# Antibody recognition of a strand surface on YabP

The antibody Fv in this study covered several β-strands and the adjoining loops of YabP, a sporulation protein from Clostridia. The surface mixed small polar side chains with exposed backbone, hydrophobic groups and a few charges. All structures were computed, and every reported effect rested on a prediction model's interface score, not on measurement.

Target sequence: MEEKTQTVTIEQQKKITMTSVESVDSFSTQQITLTVEGGRAVITGDALKIVNFSKTNGNFAAEGKISGLKYLGKRDKLAKRLFR

Starting Fv: VH: DVQLQESGPSLVKPSQTLSLTCSVTGDSVSSNIWSWIRKFPGNRLEYMGYVDNSGSTFYNPSLKSRISITRDTSKNQYYLDLNSVTTEDTATYYCANSMLDYWGQGTLVTVSA VL: DIVLTQSPATLSVTPGNSVSLSCRASQSVGPVLHWYQQKSHESPRLLIKFASDLESGIPSRFSGSGSGTDFTLSINSVETEDFGMYFCQQAYILPSTFGGGTKLEIK

Backbone model:
């Protein structure tokens, strides 16, 4: 198997589709957080709703007013906070 | 692993405010979205609302004038306040994350004169 | 609010047999429907996400299917530990709503 490629498509700032999504971790009407290879992806917007997700094929889609997509690293664990 | 635990009184009198605490370990309250759900006698579940990572809230319209969900990020806790309770608010109350794959153990709250 | 209707209300089955539980939505919820098991004195346990995605740690005898308005939870070869309540939940449109439940009991 060759390296998996993630594709992101944003249509008219109203729909976002993404491939290679490993999980949906949280969602509200203003933010959806996903696990992807290498960390997290955060979709921001308004009136967001998830319209498709399958863990089996990694296909994800959401609709609403899309204002941003940001890739972040892996989340801090509670134990890491104890060193600050 | 994320763990949630409800705490608060098990008995509340009508017209009082029901106040519950959810203590979260294994995740930060400030970086996730957290929910309250209740189960009435007779196995009916109701989604009450959430507080998101920015502190914004959603409340079920059936409760909107009576419900408040808040958080304290320094204690890693979030809270439910339900005002002006009646006997019809008797239920088991659960805290959970937004995807409802992590639930607290639940706490029975009885509203009785 | 989106109404989820679960049927049957009670399902009596001999262990080893297979069963299907129905959840019907009053309007389309796409694939954004989840299934939970709840045993007496326990919290709900997520079984299936997004109509068909088996949650980690759930036995493979559980499966889900459907999209839109008609959804099915299937249990292949029911075991004694499977008896309890089963709920469906839509998370497509706020407020999220739950079905009335199906009680799975020993025949």
């Amino acid at each position: 198997m060759e390296e998996k490629t993630q594709t992101v498509t944003i249509e008219q700032q109203k729909k976002i589709t993404m491939t290679s999504v490993e999980s949906v971790d949280s969602f509200s009407t203003q933010q959806i957080t996903l696990t992807v290879e290498g960390g997290r992806a955060v979709i921001t917007g308004d009136a967001l709703k998830i319209v498709n997700f399958s863990k089996t094929n990694g296909n994800f889609a959401a609709e609403g007013k899309i204002s941003g997509l940001k890739y972040l690293g892996k989340r801090d664990k509670l134990a890491k906070r104890l060193f600050r | 692993d994320v763990q949630l635990q409800e705490s608060g009184p098990s008995l509340v009198k009508p017209s009082q405010t029901l106040s519950l605490t959810c203590s979260v370990t294994g995740d930060s309250v400030s970086s996730n979205i957290w929910s309250w759900i209740r189960k009435f006698p007779g196995n009916r579940l109701e989604y009450m609302g959430y507080v998101d990572n920015s502190g914004s809230t959603f409340y079920n319209p059936s409760l909107k004038s009576r419900i408040s969900i808040t958080r304290d990020t320094s204690k890693n806790q979030y809270y439910l306040d339900l005002n002006s309770v009646t006997t019809e608010d008797t239920a088991t109350y659960y805290c959970a994350n937004s995807m409802l794959d992590y639930w607290g153990q639940g706490t029975l709250v009885t509203v009785s004169a | 609010d989106i109404v989820l209707t679960q049927s049957p209300a009670t399902l009596s089955v001999t262990p080893g047999n297979s069963v299907s539980l129905s959840c019907r939505a009053s309007q389309s919820v796409g694939p954004v429907l989840h299934w939970y098991q709840q045993k007496s004195h326990e919290s709900p346990r997520l079984l299936i996400k997004f109509a068909s995605d088996l949650e980690s740690g759930i036995p493979s005898r559980f499966s889900g299917s459907g999209s839109g308005t008609d959804f099915t939870l299937s249990i292949n070869s029911v075991e004694t530990e499977d008896f309890g309540m089963y709920f469906c939940q839509q998370a497509y449109i706020l407020p999220s709503t739950f079905g009335g439940g199906t009680k799975l009991e020993i025949k």

HC and LC mark the antibody's heavy and light chains, each numbered sequentially; residues without a chain label belong to the target. Each variant was built on the reference, the best design so far, and compared with it.

## 1. HC D52T, LC V32I and LC L94F

All three original residues made only glancing contact: HC Asp52 with Ser28 and Gln30, LC Val32 with Ile50, and LC Leu94 with Thr29. Together, the mutations were predicted to be very harmful and were discarded. No reliable binding pose emerged. Such light contacts did little to explain the loss, although the larger LC side chains may have lacked room.

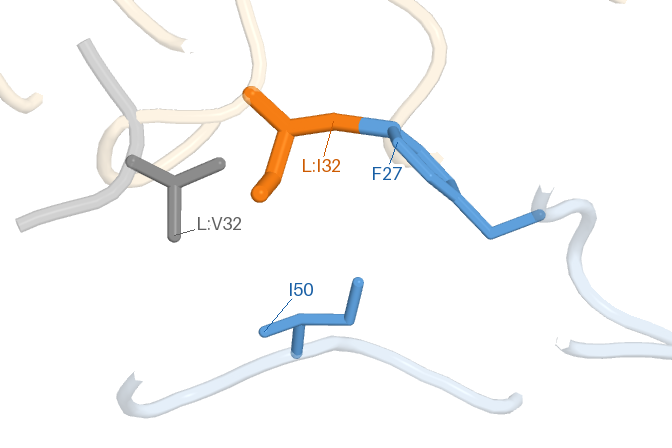
LC V32I near target Phe27 and Ile50, with the old side chain in gray, the new one in orange and target residues in blue. In every panel, a dashed line is a polar contact in that particular model; the text counts only contacts that most of the models share.

## 2. HC I33Y

HC Ile33, in CDR-H1, lay against Ser26, Phe27 and Ser28. Tyrosine here was expected to reduce affinity sharply, and the reference stood. The variant could not be placed confidently on the target, probably because a long, rigid aromatic side chain did not fit so close to the strand.

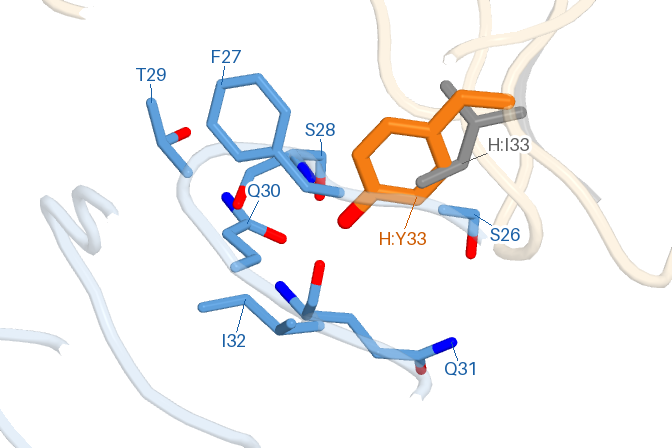
HC I33Y laid onto the earlier pose, beside target residues Ser26 through Ile32.

## 3. HC S31N, N32D and S56N

HC Ser31 grazed Arg75, HC Asn32 grazed Ser26 and Arg75, and HC Ser56 just reached Gln30. The variant was predicted to improve binding and became the reference. HC Asn31 now packed against Arg75, while HC Asp32 lightly touched Asp25 and Ser26, and HC Asn56 still only brushed Gln30. Asparagine's longer reach toward Arg75 plausibly helped, but no mutation was tested alone.

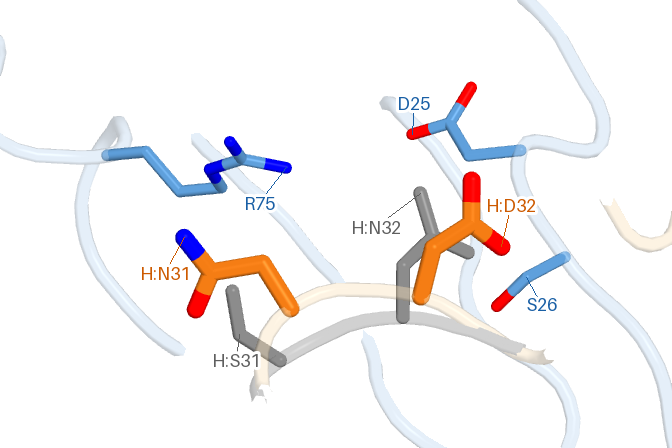
HC S31N and N32D with target Asp25, Ser26 and Arg75.

## 4. HC I33T, LC V32D and LC Y92K

HC Ile33 rested on Ser26 through Ser28, LC Val32 skimmed Ile50, and LC Tyr92 packed against Lys49 and Val51. This combination was far inferior by the score and was dropped. It yielded no trustworthy pose. Aspartate beside hydrophobic Ile50, or lysine beside positively charged Lys49, could have been responsible, though the three effects were inseparable.

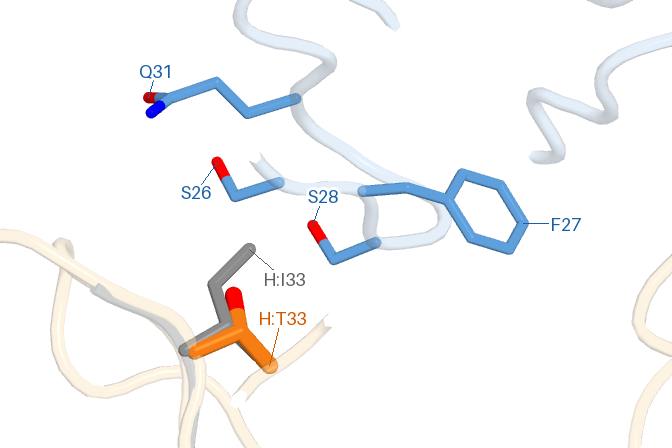
HC I33T laid onto the earlier pose, with target Ser26, Phe27, Ser28 and Gln31.

## 5. HC D32G and LC F50G

HC Asp32 made slight contact with Asp25 and Ser26, whereas LC Phe50, in CDR-L2, sat against Val24, Ile50 and Phe53. The double glycine variant was expected to be a much weaker binder and was set aside. Its placement was uncertain. Removing the ring probably left a hydrophobic patch uncovered, and glycine may also have loosened both loops.

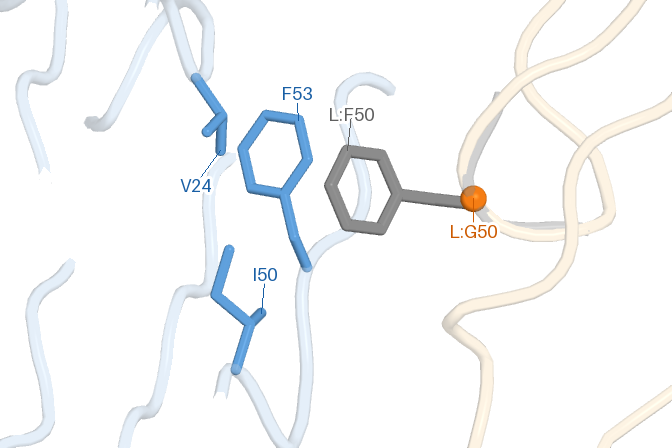
LC F50G laid onto the earlier pose, facing target Val24, Ile50 and Phe53.

## 6. HC D52N and LC P31N

HC Asp52 lay at the edge of contact with Ser28 and Gln30, and LC Pro31 leaned on Asn52. The pair was expected to enhance affinity and entered the reference. HC Asn52 packed on Ser28 and hydrogen-bonded to both Ser28 and Gln30. LC Asn31 kept the contact with Asn52 and added a hydrogen bond to the Phe53 backbone. Asparagine can both donate and accept hydrogen bonds, which likely suited these neutral polar partners; either site could have supplied the gain.

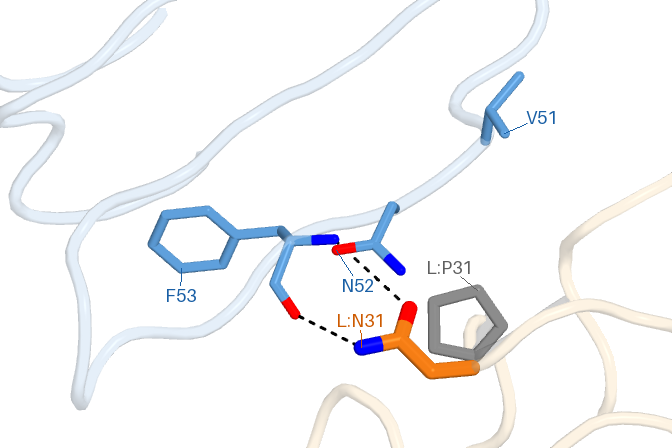
LC P31N beside target Val51, Asn52 and Phe53.

## 7. HC Y50F and LC F50L

HC Tyr50 packed on Ser28 and hydrogen-bonded to Thr29, including its backbone; LC Phe50 covered Val24 and Phe53. These mutations were predicted to impair binding severely and were not kept. No convincing complex was obtained. Although both looked conservative, one removed a hydrogen-bonding hydroxyl and the other a flat aromatic face, and either loss may have mattered.

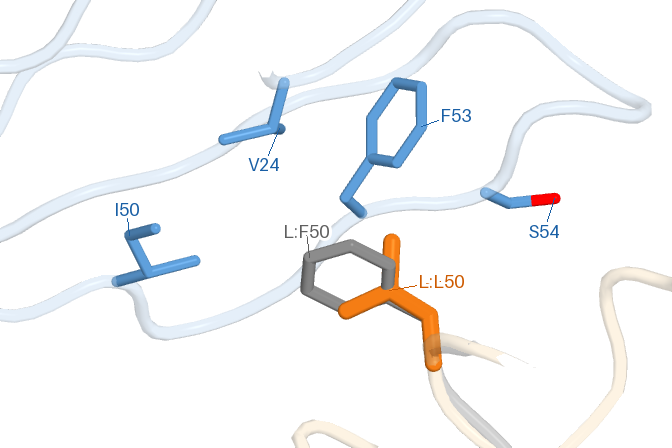
LC F50L laid onto the earlier pose, with target Val24, Ile50, Phe53 and Ser54.

## 8. HC N56Q and LC L94S

HC Asn56 brushed Gln30, and LC Leu94 brushed Phe27 and Thr29. The score placed this variant far below the reference, which was retained. HC Gln56 packed against Gln30, but LC Ser94 made no lasting contact, and the pose shifted. The salt bridge from HC Asp27 to Arg75 disappeared, as did the packing of HC Met99 on Asp25 and LC Val32 on Val51. One local gain apparently could not offset these wider losses.

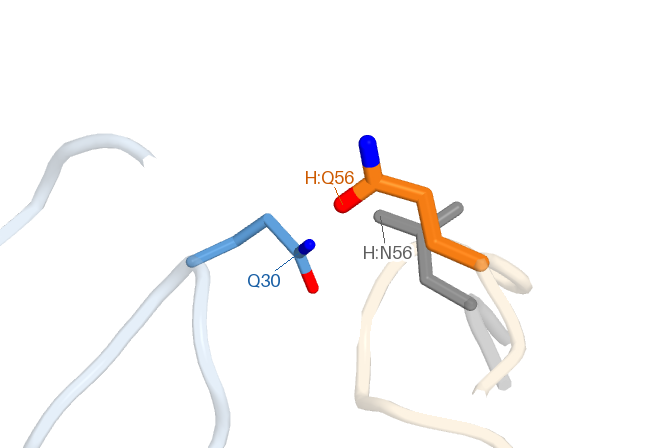
HC N56Q next to target Gln30.

## 9. HC N31F, HC N53P and LC N31D

HC Asn31 packed on Arg75, HC Asn53 hydrogen-bonded to Gln31, and LC Asn31 engaged Asn52 and the Phe53 backbone. A large drop in affinity was predicted, so none of the replacements was adopted. The pose was unresolved. Phenylalanine added bulk, proline may have distorted CDR-H2, and aspartate lacked the amide's hydrogen-bond donor, leaving several possible causes.

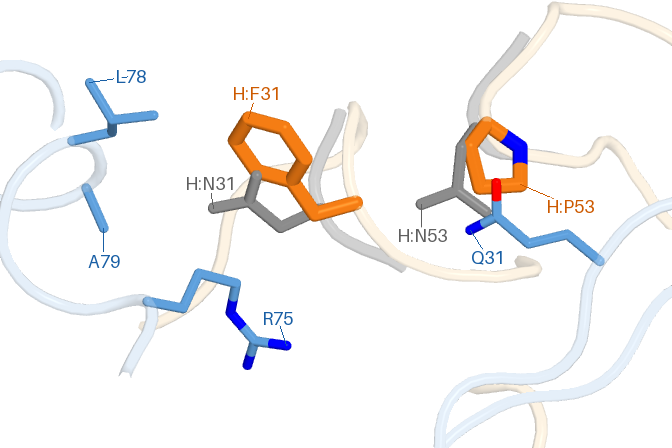
HC N31F and N53P laid onto the earlier pose, near target Gln31, Arg75, Leu78 and Ala79.

## 10. HC Y50I and LC F50Y

HC Tyr50 held Ser28 and Thr29, while LC Phe50 contacted Val24 and Phe53. Changing both was predicted to be strongly harmful, and the reference remained. HC Ile50 still packed on Ser28 but made no hydrogen bonds to Thr29, and HC Asn52 lost its bond to Gln30. LC Tyr50 kept Phe53 but lost Val24. The polar network and the hydrophobic patch both seemed to suffer.

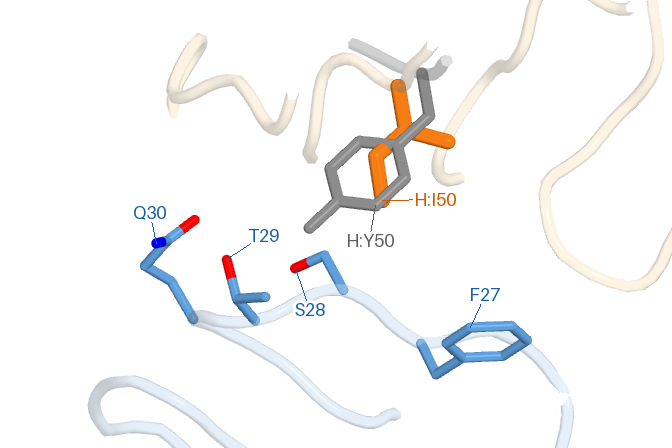
HC Y50I alongside target Phe27, Ser28, Thr29 and Gln30.

## 11. HC N31H, HC S98G and LC Y92G

HC Asn31 lay against Arg75, HC Ser98 in CDR-H3 hydrogen-bonded to the Phe27 backbone, and LC Tyr92 rested on Lys49 and Val51. Much weaker binding was expected of this variant, which was rejected. No dependable pose was found. The glycines removed a hydroxyl and an aromatic ring from separate contact points, a plausible cause, while histidine's part stayed unclear.

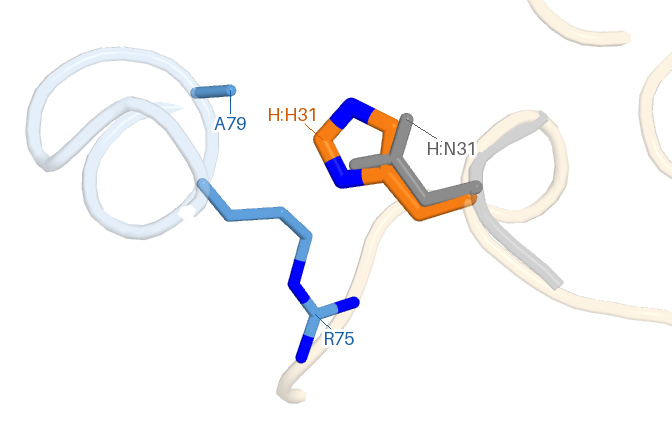
HC N31H with target Arg75 and Ala79.

## 12. HC S98W and LC F50V

HC Ser98 bonded to the Phe27 backbone, and LC Phe50 packed on Val24 and Phe53. The mutations were predicted to impair binding greatly and went no further. The model settled on no clear arrangement. Tryptophan may have crowded a site suited to serine, and valine was probably too short to span the hydrophobic patch.

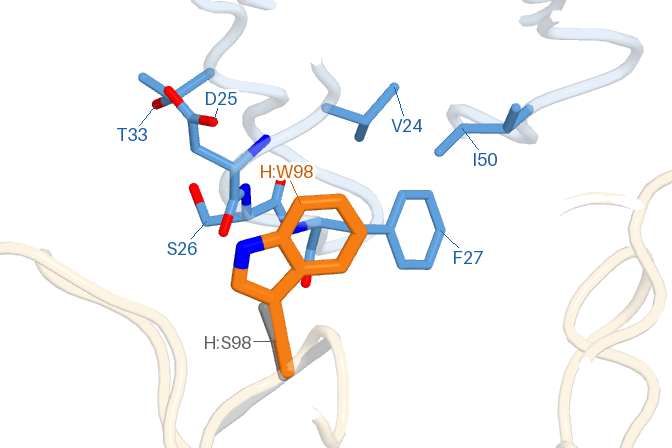
HC S98W laid onto the earlier pose, with target Val24 through Phe27, Thr33 and Ile50.

## 13. HC I33T

HC Ile33 still lay across Ser26, Phe27 and Ser28. Threonine, introduced alone, was expected to enhance affinity greatly and joined the reference. HC Thr33 kept the packing on Ser28 and hydrogen-bonded to the Phe27 backbone. Nearby, HC Asp32 gained a hydrogen bond to Ser26, and HC Asn56 packed on Gln30.

Threonine is branched like isoleucine but smaller and polar, so it probably fitted more closely while satisfying exposed backbone. This suggested that the LC mutations had caused the loss in variant 4, although the reference had changed in between.

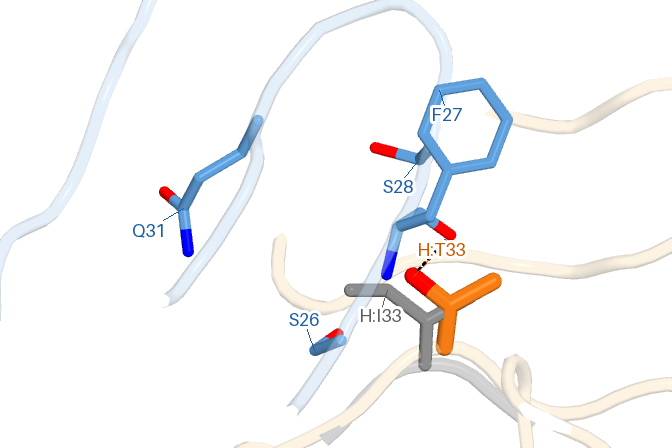
HC I33T with target Ser26, Phe27, Ser28 and Gln31.

## 14. HC G26I

HC Gly26 had no persistent contact with the target. Isoleucine was predicted to be essentially harmless but no help, so glycine stayed. The new side chain also found no steady partner. Hydrogen bonds from HC Asp32 to Ser26 and from HC Asn53 to Gln31 were lost, suggesting that neither contributed much.

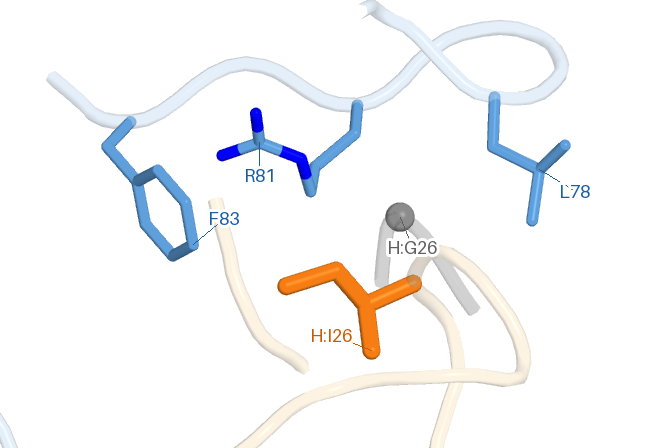
HC G26I with target Leu78, Arg81 and Phe83.

## 15. HC N53V

HC Asn53, in CDR-H2, hydrogen-bonded to Gln31. The valine variant scored about level with the reference, which was kept. HC Val53 only grazed Gln31. The bond again appeared dispensable, perhaps because water could satisfy Gln31 equally well.

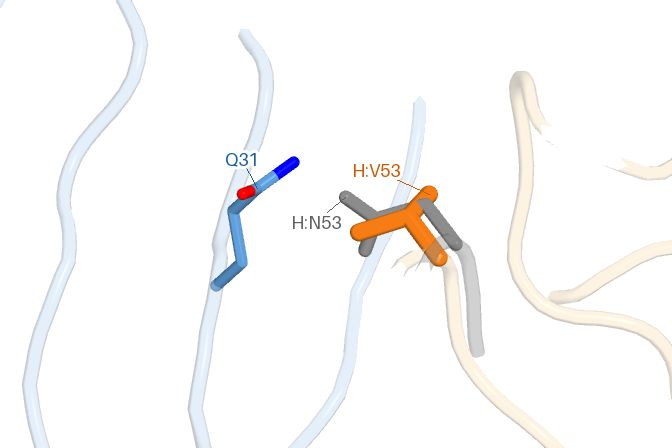
HC N53V beside target Gln31.

## The resulting design

Variant 13 was the best overall, with a confidently modelled interface and far stronger predicted binding than the starting Fv. It carried HC S31N, N32D, I33T, D52N and S56N, together with LC P31N.

Final Fv: VH: DVQLQESGPSLVKPSQTLSLTCSVTGDSVSNDTWSWIRKFPGNRLEYMGYVNNSGNTFYNPSLKSRISITRDTSKNQYYLDLNSVTTEDTATYYCANSMLDYWGQGTLVTVSA VL: DIVLTQSPATLSVTPGNSVSLSCRASQSVGNVLHWYQQKSHESPRLLIKFASDLESGIPSRFSGSGSGTDFTLSINSVETEDFGMYFCQQAYILPSTFGGGTKLEIK

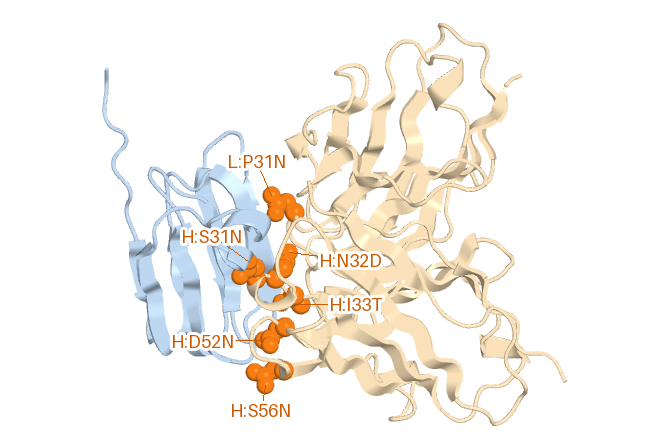
The final complex, with the target in pale blue, the binder in pale orange and side chains that differ from the start as orange spheres.

## What the YabP surface favored

Along Ser26 to Gln30, the predictions favored compact hydrogen-bonding side chains. The clearest case was threonine at HC 33, which joined HC Ser98 in bonding to the Phe27 backbone. HC Asn52 and the longer HC Tyr50 supplied polar partners for Ser28, Thr29 and Gln30. Asparagine also appeared suited to HC 31, against Arg75, and to LC 31, beside the Phe53 backbone.

On the more hydrophobic side, the predictions favored keeping LC Phe50 over Val24 and Phe53, LC Val32 against Ile50 and Val51, and LC Tyr92 against Lys49 and Val51. Every variant altering these residues, HC Tyr50 or HC Ser98 fared much worse, though each carried more than one mutation.

The predictions argued most directly against aromatic bulk at HC 33, and more tentatively against bulk at HC 98, new charges at LC 32 and 92, and loss of the HC Tyr50 hydroxyl. HC 26 and HC 53 tolerated branched hydrophobic side chains but gained nothing from them.